What a nanobody needs to hold one face of a phage integrase domain

The most distinctive feature of this site is a glutamate on a target helix, an acid beside greasy isoleucines. The target is a phage integrase N-terminal SAM-like domain-containing protein from Moorellaceae, and the binder is a nanobody.

Target sequence: MTGIERNLVIQFEKIAKHVRENSFQSRKRYRWIFIQFLKFVAITYRLQNIKNLAEKHVIAYVTKLIDENKAQSTILSHLSVIRFYFTKIGLPEIAPNQEIFTMSKTLTKK
Starting nanobody: QVQLVESGGGVVQTGDSLMLSCTVSGHISRSDAIGWFRQTPRKQREFVAAIIGSGILTIYGNSVKGRFTVSRDNAKNMVYLRMNSLKPEDTAVYFCAVGRPYGGSLRDASDYDYWGQGTQVTVSS

A model of the two together, with the target as the first chain:
């Protein structure tokens, strides 16, 4: 782990240690997911301050996951975690997903 | 080679709702974004909304947030812009476009490679 990655993770963990929502196992998974996002942003953008996380970093991360052929449910889980911690850090809200599959009769075939 | 065709524009009154459609044909990547922009005669194209992937992520321009909703029907290769609480300031030609999210915010017209011809929306007082 590079110094830039470690710096962001330390900043995050100072905030995350005060987050008491969810079970211990859920917090462990949530923290692991957010750390993957932080490592990506640290390497890709050389981001030094966690308060500078922004929408473009989330878009880039989601695009990376789509191109890696991650399941839609996996990408949505990562987005949920990112939205959760953006709120806890005090960052601007990321718009929720649209429920696209309720728009047409083709969704009734599942 | 990608083609986009907008439809659903028209003349409405302040406070009305309208839904625009964008039919996308040709080959696009799963990670490509479909964006909506609008243009008045005196201004550059303004970002309205974008939808990424099969609908995994949506983003909105500040002037339309809370009033407009972008959505996608993947089976029909269609993207929709539902516009509620319309104001005279929303009067513009609306374009849909396809772009790649790498390196850009998706809020700049330069992030988009393929454009439709546009559909006029006019909101009367």
């Amino acid at each position: 782990m590079t110094g830039i990655e470690r710096n962001l993770v330390i900043q995050f963990e100072k905030i995350a240690k005060h987050v008491r929502e969810n079970s211990f196992q859920s917090r462990k998974r949530y923290r692991w997911i957010f750390i993957q996002f932080l490592k990506f942003v640290a390497i890709t953008y050389r981001l030094q301050n966690i308060k500078n996380l922004a929408e473009k970093h989330v878009i880039a991360y989601v695009t990376k996951l789509i191109d890696e052929n991650k399941a839609q449910s996996t990408i949505l889980s990562h987005l949920s975690v990112i939205r959760f911690y953006f709120t806890k850090i005090g960052l601007p809200e990321i718009a929720p997903n649209q429920e696209i599959f309720t728009m047409s009769k083709t969704l009734t075939k599942k | 080679q990608v083609q986009l065709v907008e439809s659903g524009g028209g003349v409405v009154q302040t406070g009305d709702s309208l839904m625009l459609s964008c039919t996308v044909s040709g080959h696009i990547s799963r990670s490509d974004a479909i964006g909506w922009f609008r243009q008045t005669p005196r201004k550059q194209r303004e970002f309205v909304a974008a939808i990424i992937g099969s609908g995994i992520l949506t983003i909105y321009g500040n002037s339309v947030k809370g009033r407009f909703t972008v959505s996608r029907d993947n089976a029909k290769n269609m993207v929709y812009l539902r516009m509620n609480s319309l104001k005279p300031e929303d009067t513009a030609v609306y374009f849909c476009a396809v772009g790649r999210p790498y390196g850009g915010s998706l809020r700049d017209a330069s992030d988009y490679d393929y454009w439709g011809q546009g559909t006029q929306v006019t909101v009367s007082s």

Residues are numbered sequentially along each chain. The glutamate is target E55, and in the starting design it forms a salt bridge with binder R107, in CDR3. Nearby, target I59 and I66 offer greasy surface, target D67 adds a second acid, and a loop around target N97 lines the edge. Binder CDR1 sits near D67, while CDR2 reaches across to the loop. Structures and outcomes here are all computed, not measured: each effect comes from comparing how a structure prediction model rates the interface before and after the swaps. Whether any of these designs binds in reality is unknown.

Problem: The starting design is the current lead. A mutant carries S54A in CDR2 with P101G and D113N in CDR3. S54 hydrogen-bonds to target Q72, P101 rests against target T63, and D113 has no steady target contact. What happens to predicted affinity?

Solution: Predicted affinity is essentially unchanged, so the current lead stays as it is. A54 only grazes Q72, and G101 lightly touches I59, A60 and T63. Binder Y102 picks up packing against target K64, which may offset the lost hydrogen bond.

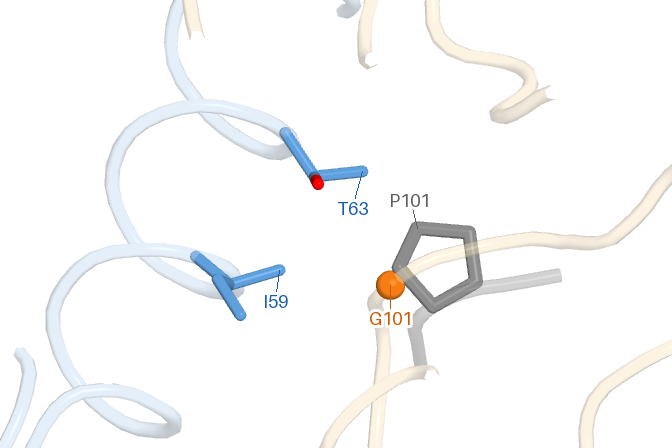
Binder P101G beside target I59 and T63, with the old side chain in gray, the new one in orange and the target's residues in blue. Each close-up shows one of several predicted models, with close polar atoms joined by dashes; some don't hold up in repeat predictions, and the text doesn't count them.

Problem: The next mutant combines G53E in CDR2 with R107N in CDR3. G53 just brushes target I66, while R107 holds the salt bridge with target E55. Does the complex tolerate the pair?

Solution: The pair is predicted to destabilize the complex strongly, and the current lead stands. The model finds no pose it trusts, so there are no new contacts to read. A likely factor is that asparagine has no charge to pair with E55, though G53E may contribute too.

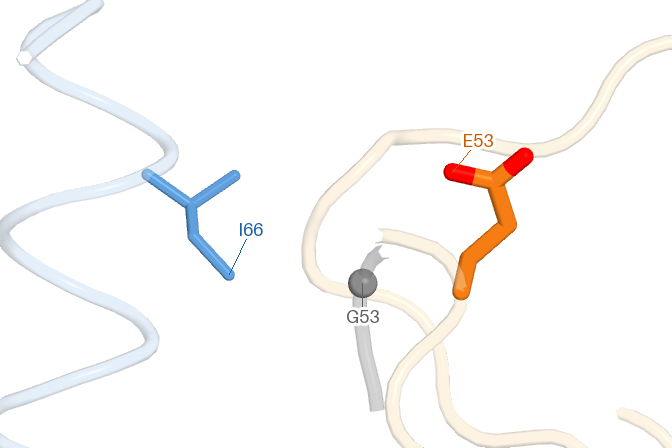
Binder G53E near target I66, with the mutant laid onto the earlier design's pose.

Problem: Now T58N and I59R in CDR2 join R107K in CDR3. T58's side chain hydrogen-bonds to the backbone of target P96, I59 sits against target E55 and I59, and R107 pairs with E55. Lysine keeps the positive charge. Is that enough?

Solution: Computed binding goes down by a large margin, and the current lead is kept. Again no reliable pose emerges. I59R puts a charged chain where a greasy one met target I59, which may hurt, but the three swaps can't be separated.

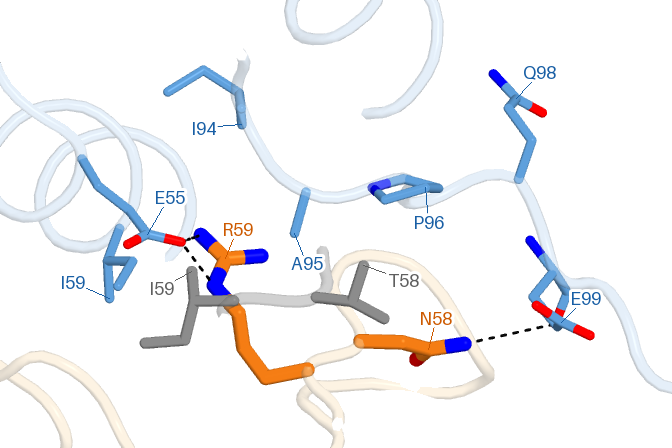
Binder T58N and I59R, with target E55, I59, I94, A95, P96, Q98 and E99.

Problem: Three CDR2 swaps come together: G53Y, G55T and I59Y. G53 brushes target I66, G55 lightly touches target N97, Q98 and I100, and I59 lies against target E55 and I59. Can this loop take the new side chains?

Solution: The predicted effect is strongly negative, and the current lead doesn't change. The model can't place this mutant with confidence. Tyrosine is bulkier than isoleucine and may not fit at position 59, but that is only one possibility among three swaps.

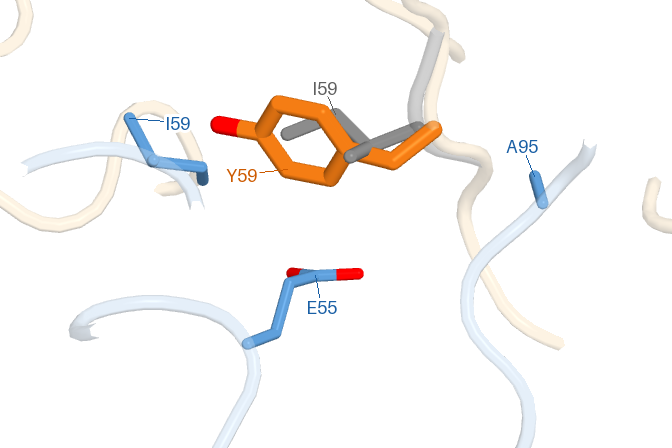
Binder I59Y near target E55, I59 and A95, with the mutant laid onto the earlier design's pose.

Problem: This mutant has S54G and G55R in CDR2 and S105G in CDR3. S54 hydrogen-bonds to target Q72, G55 makes light contact with N97, Q98 and I100, and S105 grazes K56 and I59. Which way does predicted affinity move?

Solution: Predicted affinity is higher, and the mutant becomes the current lead, carrying all three swaps forward. The pose shifts. R55 lightly touches target L76 and E99, and the backbone of binder G103 gains a hydrogen bond to target Y45. Yet R30 loses its hydrogen bond to N69, and Y102 loses its own to D67. These contacts don't clearly explain the gain.

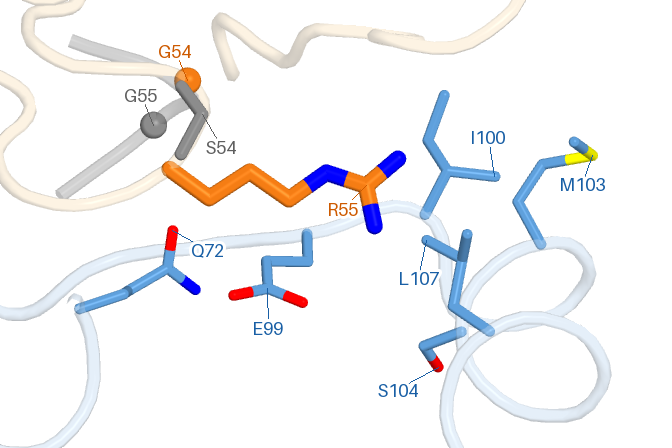
Binder S54G and G55R, with target Q72, E99, I100, M103, S104 and L107.

Problem: To that lead, add I56G in CDR2 and P101G in CDR3. I56 is packed against target I66, Q72 and I75, and P101 against T63. Both side chains give way to glycine. What should we expect?

Solution: The pair is predicted to stabilize the complex, and both swaps join the current lead. In a shifted pose, G56 only skims target E99 and F101, while G101 forms a backbone-to-backbone hydrogen bond with A60. Binder R30 now lies against D67 and N69, and its side chain hydrogen-bonds to D67's backbone. L57 and I59 give up contacts with target I59 and E55. Glycine's freer backbone may help position 101 pair with A60.

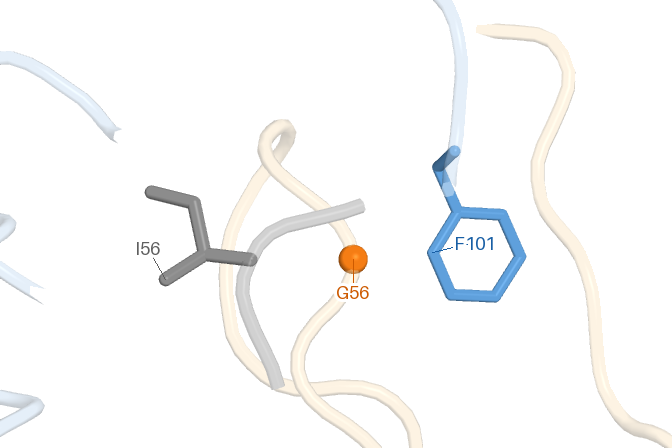
Binder I56G near target F101, with the old binder laid onto the new pose.

Problem: Next come S31D in CDR1, G53V in CDR2 and G105K in CDR3. S31 hydrogen-bonds to target D67 and rests against it and I66. G53 brushes I66, and G105 lightly meets E55, K56 and I59. Do the larger side chains help?

Solution: They are expected to reduce affinity severely, so the current lead holds. No dependable pose is found. S31D sets an acid facing the acid D67, and that repulsion may matter, though the other swaps could share the blame.

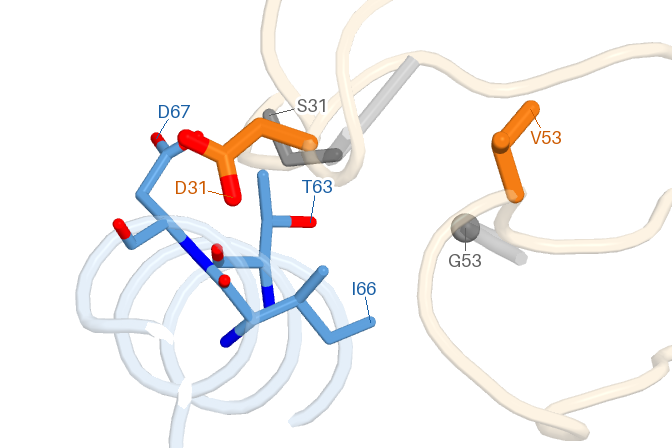
Binder S31D and G53V near target T63, I66 and D67, with the mutant laid onto the earlier design's pose.

Problem: Consider R55G in CDR2 with G105T in CDR3. In the current lead, R55's side chain hydrogen-bonds to the backbone of target K70 and lies along Q72, and its backbone hydrogen-bonds to Q72. G105 has only light contacts with E55, K56 and I59. How much rests on this pair?

Solution: A great deal, it seems: computed binding falls sharply, and the current lead remains. G55 merely grazes I66, while T105 touches the same residues as before. The pose moves, R30 loses its contacts with D67 and N69, and L57 gains packing on target I59. Glycine has no side chain to reach K70, which may explain part of the loss.

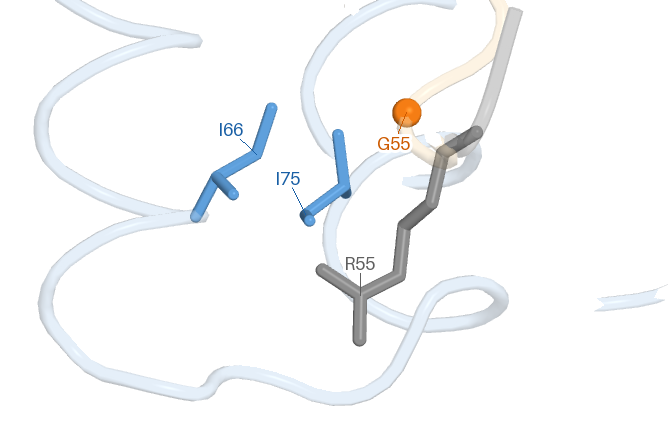
Binder R55G near target I66 and I75, with the old binder laid onto the new pose.

Problem: Three glutamines arrive at once: I52Q and T58Q in CDR2, G104Q in CDR3. I52 lightly touches target I59, T63 and I66. T58 hydrogen-bonds to N97's backbone through both its backbone and its side chain, and sits against E99. G104 skims K56. Does added polarity suit the site?

Solution: Predicted affinity is much lower, and the current lead is untouched. The mutant gets no trustworthy pose. Polar glutamine may suit the greasy surroundings of position 52 poorly, but any of the three could be responsible.

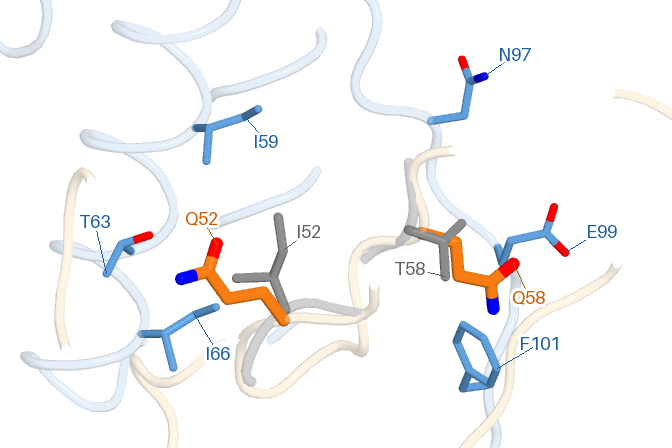
Binder I52Q and T58Q with target I59, T63, I66, N97, E99 and F101, the mutant laid onto the earlier design's pose.

Problem: Here S31H in CDR1 meets I51L in CDR2. S31 hydrogen-bonds to target D67 and packs against D67 and I66, whereas I51 has no steady target contact. Could histidine take over serine's role?

Solution: The predicted effect is negative and large, leaving the current lead in place. The model offers no confident arrangement. Histidine is bulkier than serine and may crowd the spot beside I66 and D67, although I51L isn't ruled out.

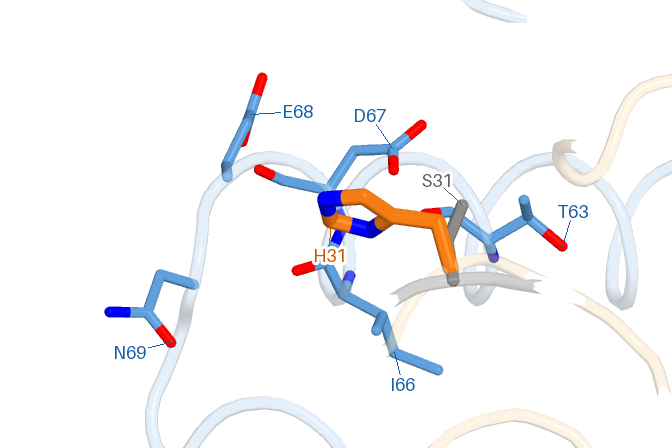
Binder S31H with target T63, I66, D67, E68 and N69, the mutant laid onto the earlier design's pose.

Problem: S29A in CDR1, G56R in CDR2 and L106Y in CDR3 are swapped together. S29 grazes target D67, G56 grazes E99 and F101, and L106 packs against I59. Does a second arginine, next to R55, add grip?

Solution: The mutant is predicted to destabilize the complex badly, and the current lead stays. R56 does make contacts: it packs on I66 and Q72 and hydrogen-bonds to Q72 and K70's backbone. But R55 loses its side chain's hold on K70 and Q72, R30 leaves D67, and Y106 barely meets I59 and T63. The neighboring arginines may compete for the same ground.

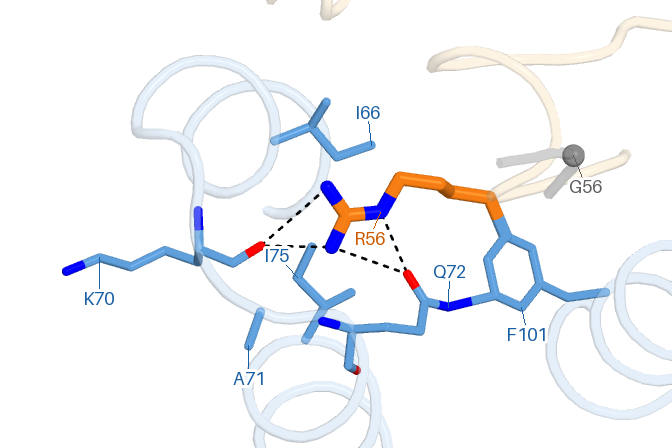
Binder G56R with target I66, K70, A71, Q72, I75 and F101, the old binder laid onto the new pose.

Problem: Now charges move: S29R and R30E in CDR1, R107Y in CDR3. S29 grazes target D67. R30 packs on I66, D67 and N69 and hydrogen-bonds to D67's backbone, while R107 keeps its salt bridge with E55. Can the interface absorb this?

Solution: Computed binding goes down steeply, and the current lead is retained. No pose is predicted with confidence. Two arginines near target acids are gone, one replaced by an acid, so weaker charge pairing is a plausible cause.

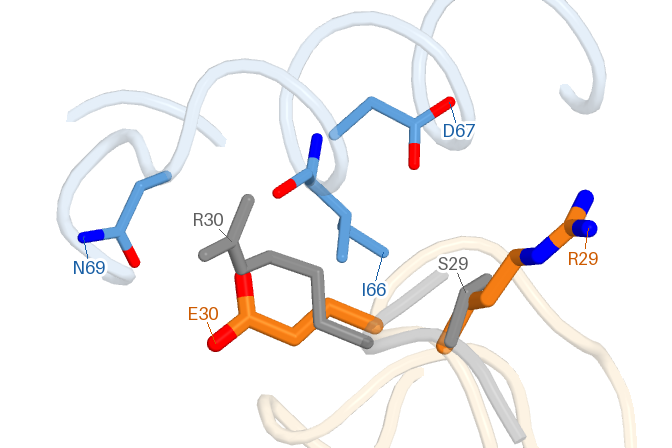
Binder S29R and R30E with target I66, D67 and N69, the mutant laid onto the earlier design's pose.

Problem: R55G returns, this time with G105S. R55 still reaches K70 and Q72, and G105 still has only light contacts with E55, K56 and I59. Does a different partner change the result?

Solution: No; the pair is expected to reduce affinity greatly, and the current lead persists. G55 only brushes I66 and M103, and S105 brushes K56 and I59. In the shifted pose, R30 trades its contacts with I66 and D67 for a hydrogen bond to N69, G56 pairs backbone to backbone with S104, and L57 moves onto F101. Losing the arginine side chain again looks costly, though position 105 changes both times.

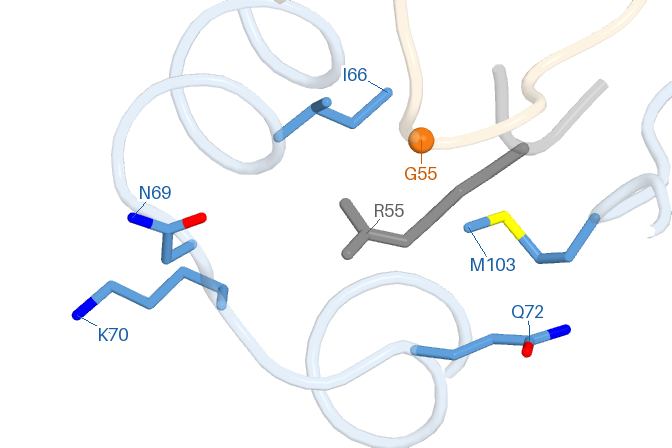
Binder R55G with target I66, N69, K70, Q72 and M103.

Problem: Three CDR2 neighbors change: G56Q, L57I and T58S. G56 skims target E99 and F101, L57 packs on L79 and Q98, and T58 holds N97's backbone and rests on E99. Will the loop's edge give way?

Solution: Predicted affinity barely moves, and the current lead is kept. Q56 lightly touches M103, S58 is left with a faint contact to N97, and I57 settles against V62, I75 and L79. R30 leaves D67 but hydrogen-bonds to I66's backbone, while I52 packs on target I59 and R55 on I66. Isoleucine is greasy like leucine, and its new packing may make up for what S58 gives up.

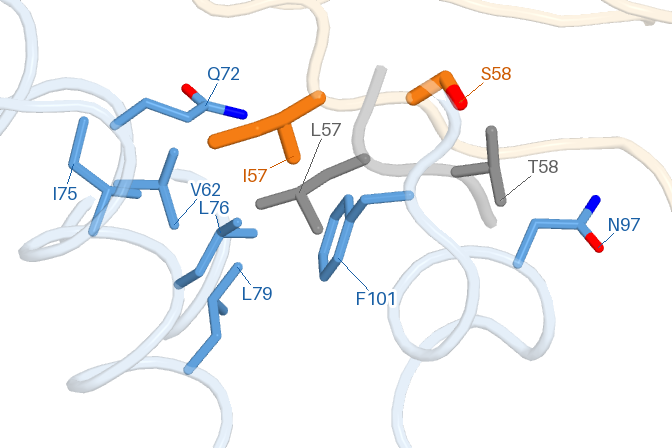
Binder L57I and T58S with target V62, Q72, I75, L76, L79, N97 and F101.

Problem: G53M in CDR2 is paired with Y102H in CDR3. G53 brushes target I66. Y102 is busy: it packs on A60, T63 and K64, its side chain hydrogen-bonds to D67 and K64's backbone, and its backbone hydrogen-bonds to Y45. How much does the tyrosine matter?

Solution: The predicted effect is close to neutral, so the current lead stays. M53 has no steady contact, and H102 just grazes Y45 and A60. The pose shifts, R30 loses its packing on D67, and R55 gains packing on I66. That single gain hardly explains why so many losses cost so little.

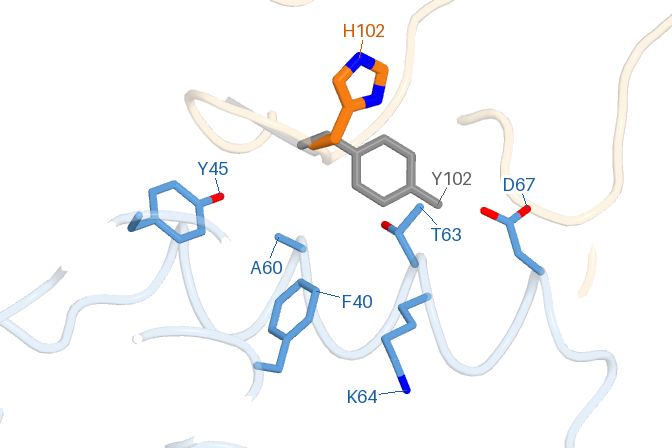
Binder Y102H with target F40, Y45, A60, T63, K64 and D67.

Problem: L57S in CDR2 comes with G101Y and Y102M in CDR3. L57 packs on target L79 and Q98, G101 pairs backbone to backbone with A60, and Y102 has the broad set of contacts just described. Does the interface survive?

Solution: Predicted affinity is far lower, and the current lead is unchanged. The model settles on no reliable pose. Serine lacks leucine's greasy bulk against L79, which may contribute, but the swaps can't be told apart.

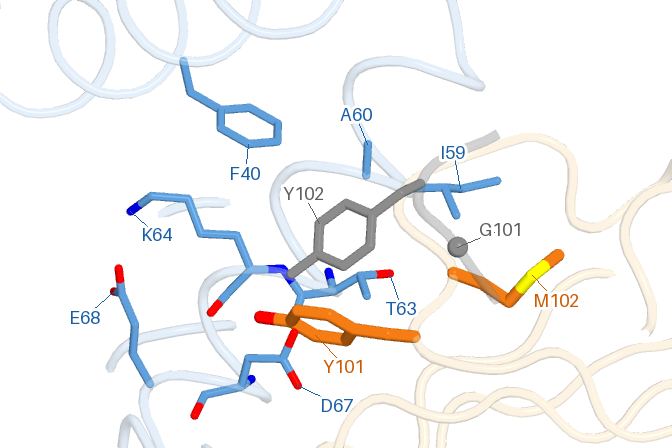
Binder G101Y and Y102M with target F40, I59, A60, T63, K64, D67 and E68, the mutant laid onto the earlier design's pose.

The best design overall is therefore the lead that carries S54G, G55R, I56G, P101G and S105G. Its modelled interface earns only moderate confidence.

Final nanobody: QVQLVESGGGVVQTGDSLMLSCTVSGHISRSDAIGWFRQTPRKQREFVAAIIGGRGLTIYGNSVKGRFTVSRDNAKNMVYLRMNSLKPEDTAVYFCAVGRGYGGGLRDASDYDYWGQGTQVTVSS

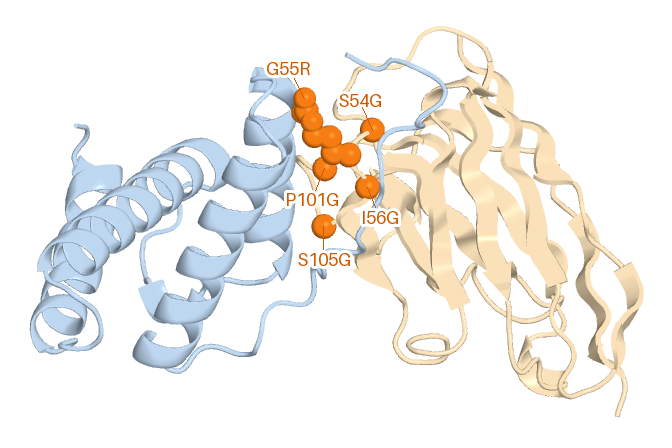
The whole final complex, with the target in pale blue, the binder in pale orange, and the side chains that differ from the start as orange spheres.

What does this target want from a binder? The predictions favor arginine at binder position 107, facing target E55: asparagine, lysine and tyrosine all appear in mutants that fall sharply, though never alone. They also favor arginine at 55, reaching K70 and Q72, and at 30, beside D67. Position 31 seems to want a small, uncharged polar residue such as serine, since aspartate and histidine both come with large losses.

Greasy side chains suit 57 and 59. Isoleucine can stand in for leucine at 57, while arginine or tyrosine at 59 goes with steep drops. At 58, serine is tolerated in place of threonine, but asparagine and glutamine appear only in failing groups. Glycine at 101 fits the favored pose, with its backbone pairing with A60. Position 102 is more forgiving than its many contacts suggest, at least toward histidine.

What to avoid, then, is an acid near D67, loss of the arginine facing E55, and a second arginine crowding R55. Most of these swaps were tested in company, so each lesson is a lead to test singly, not a settled rule.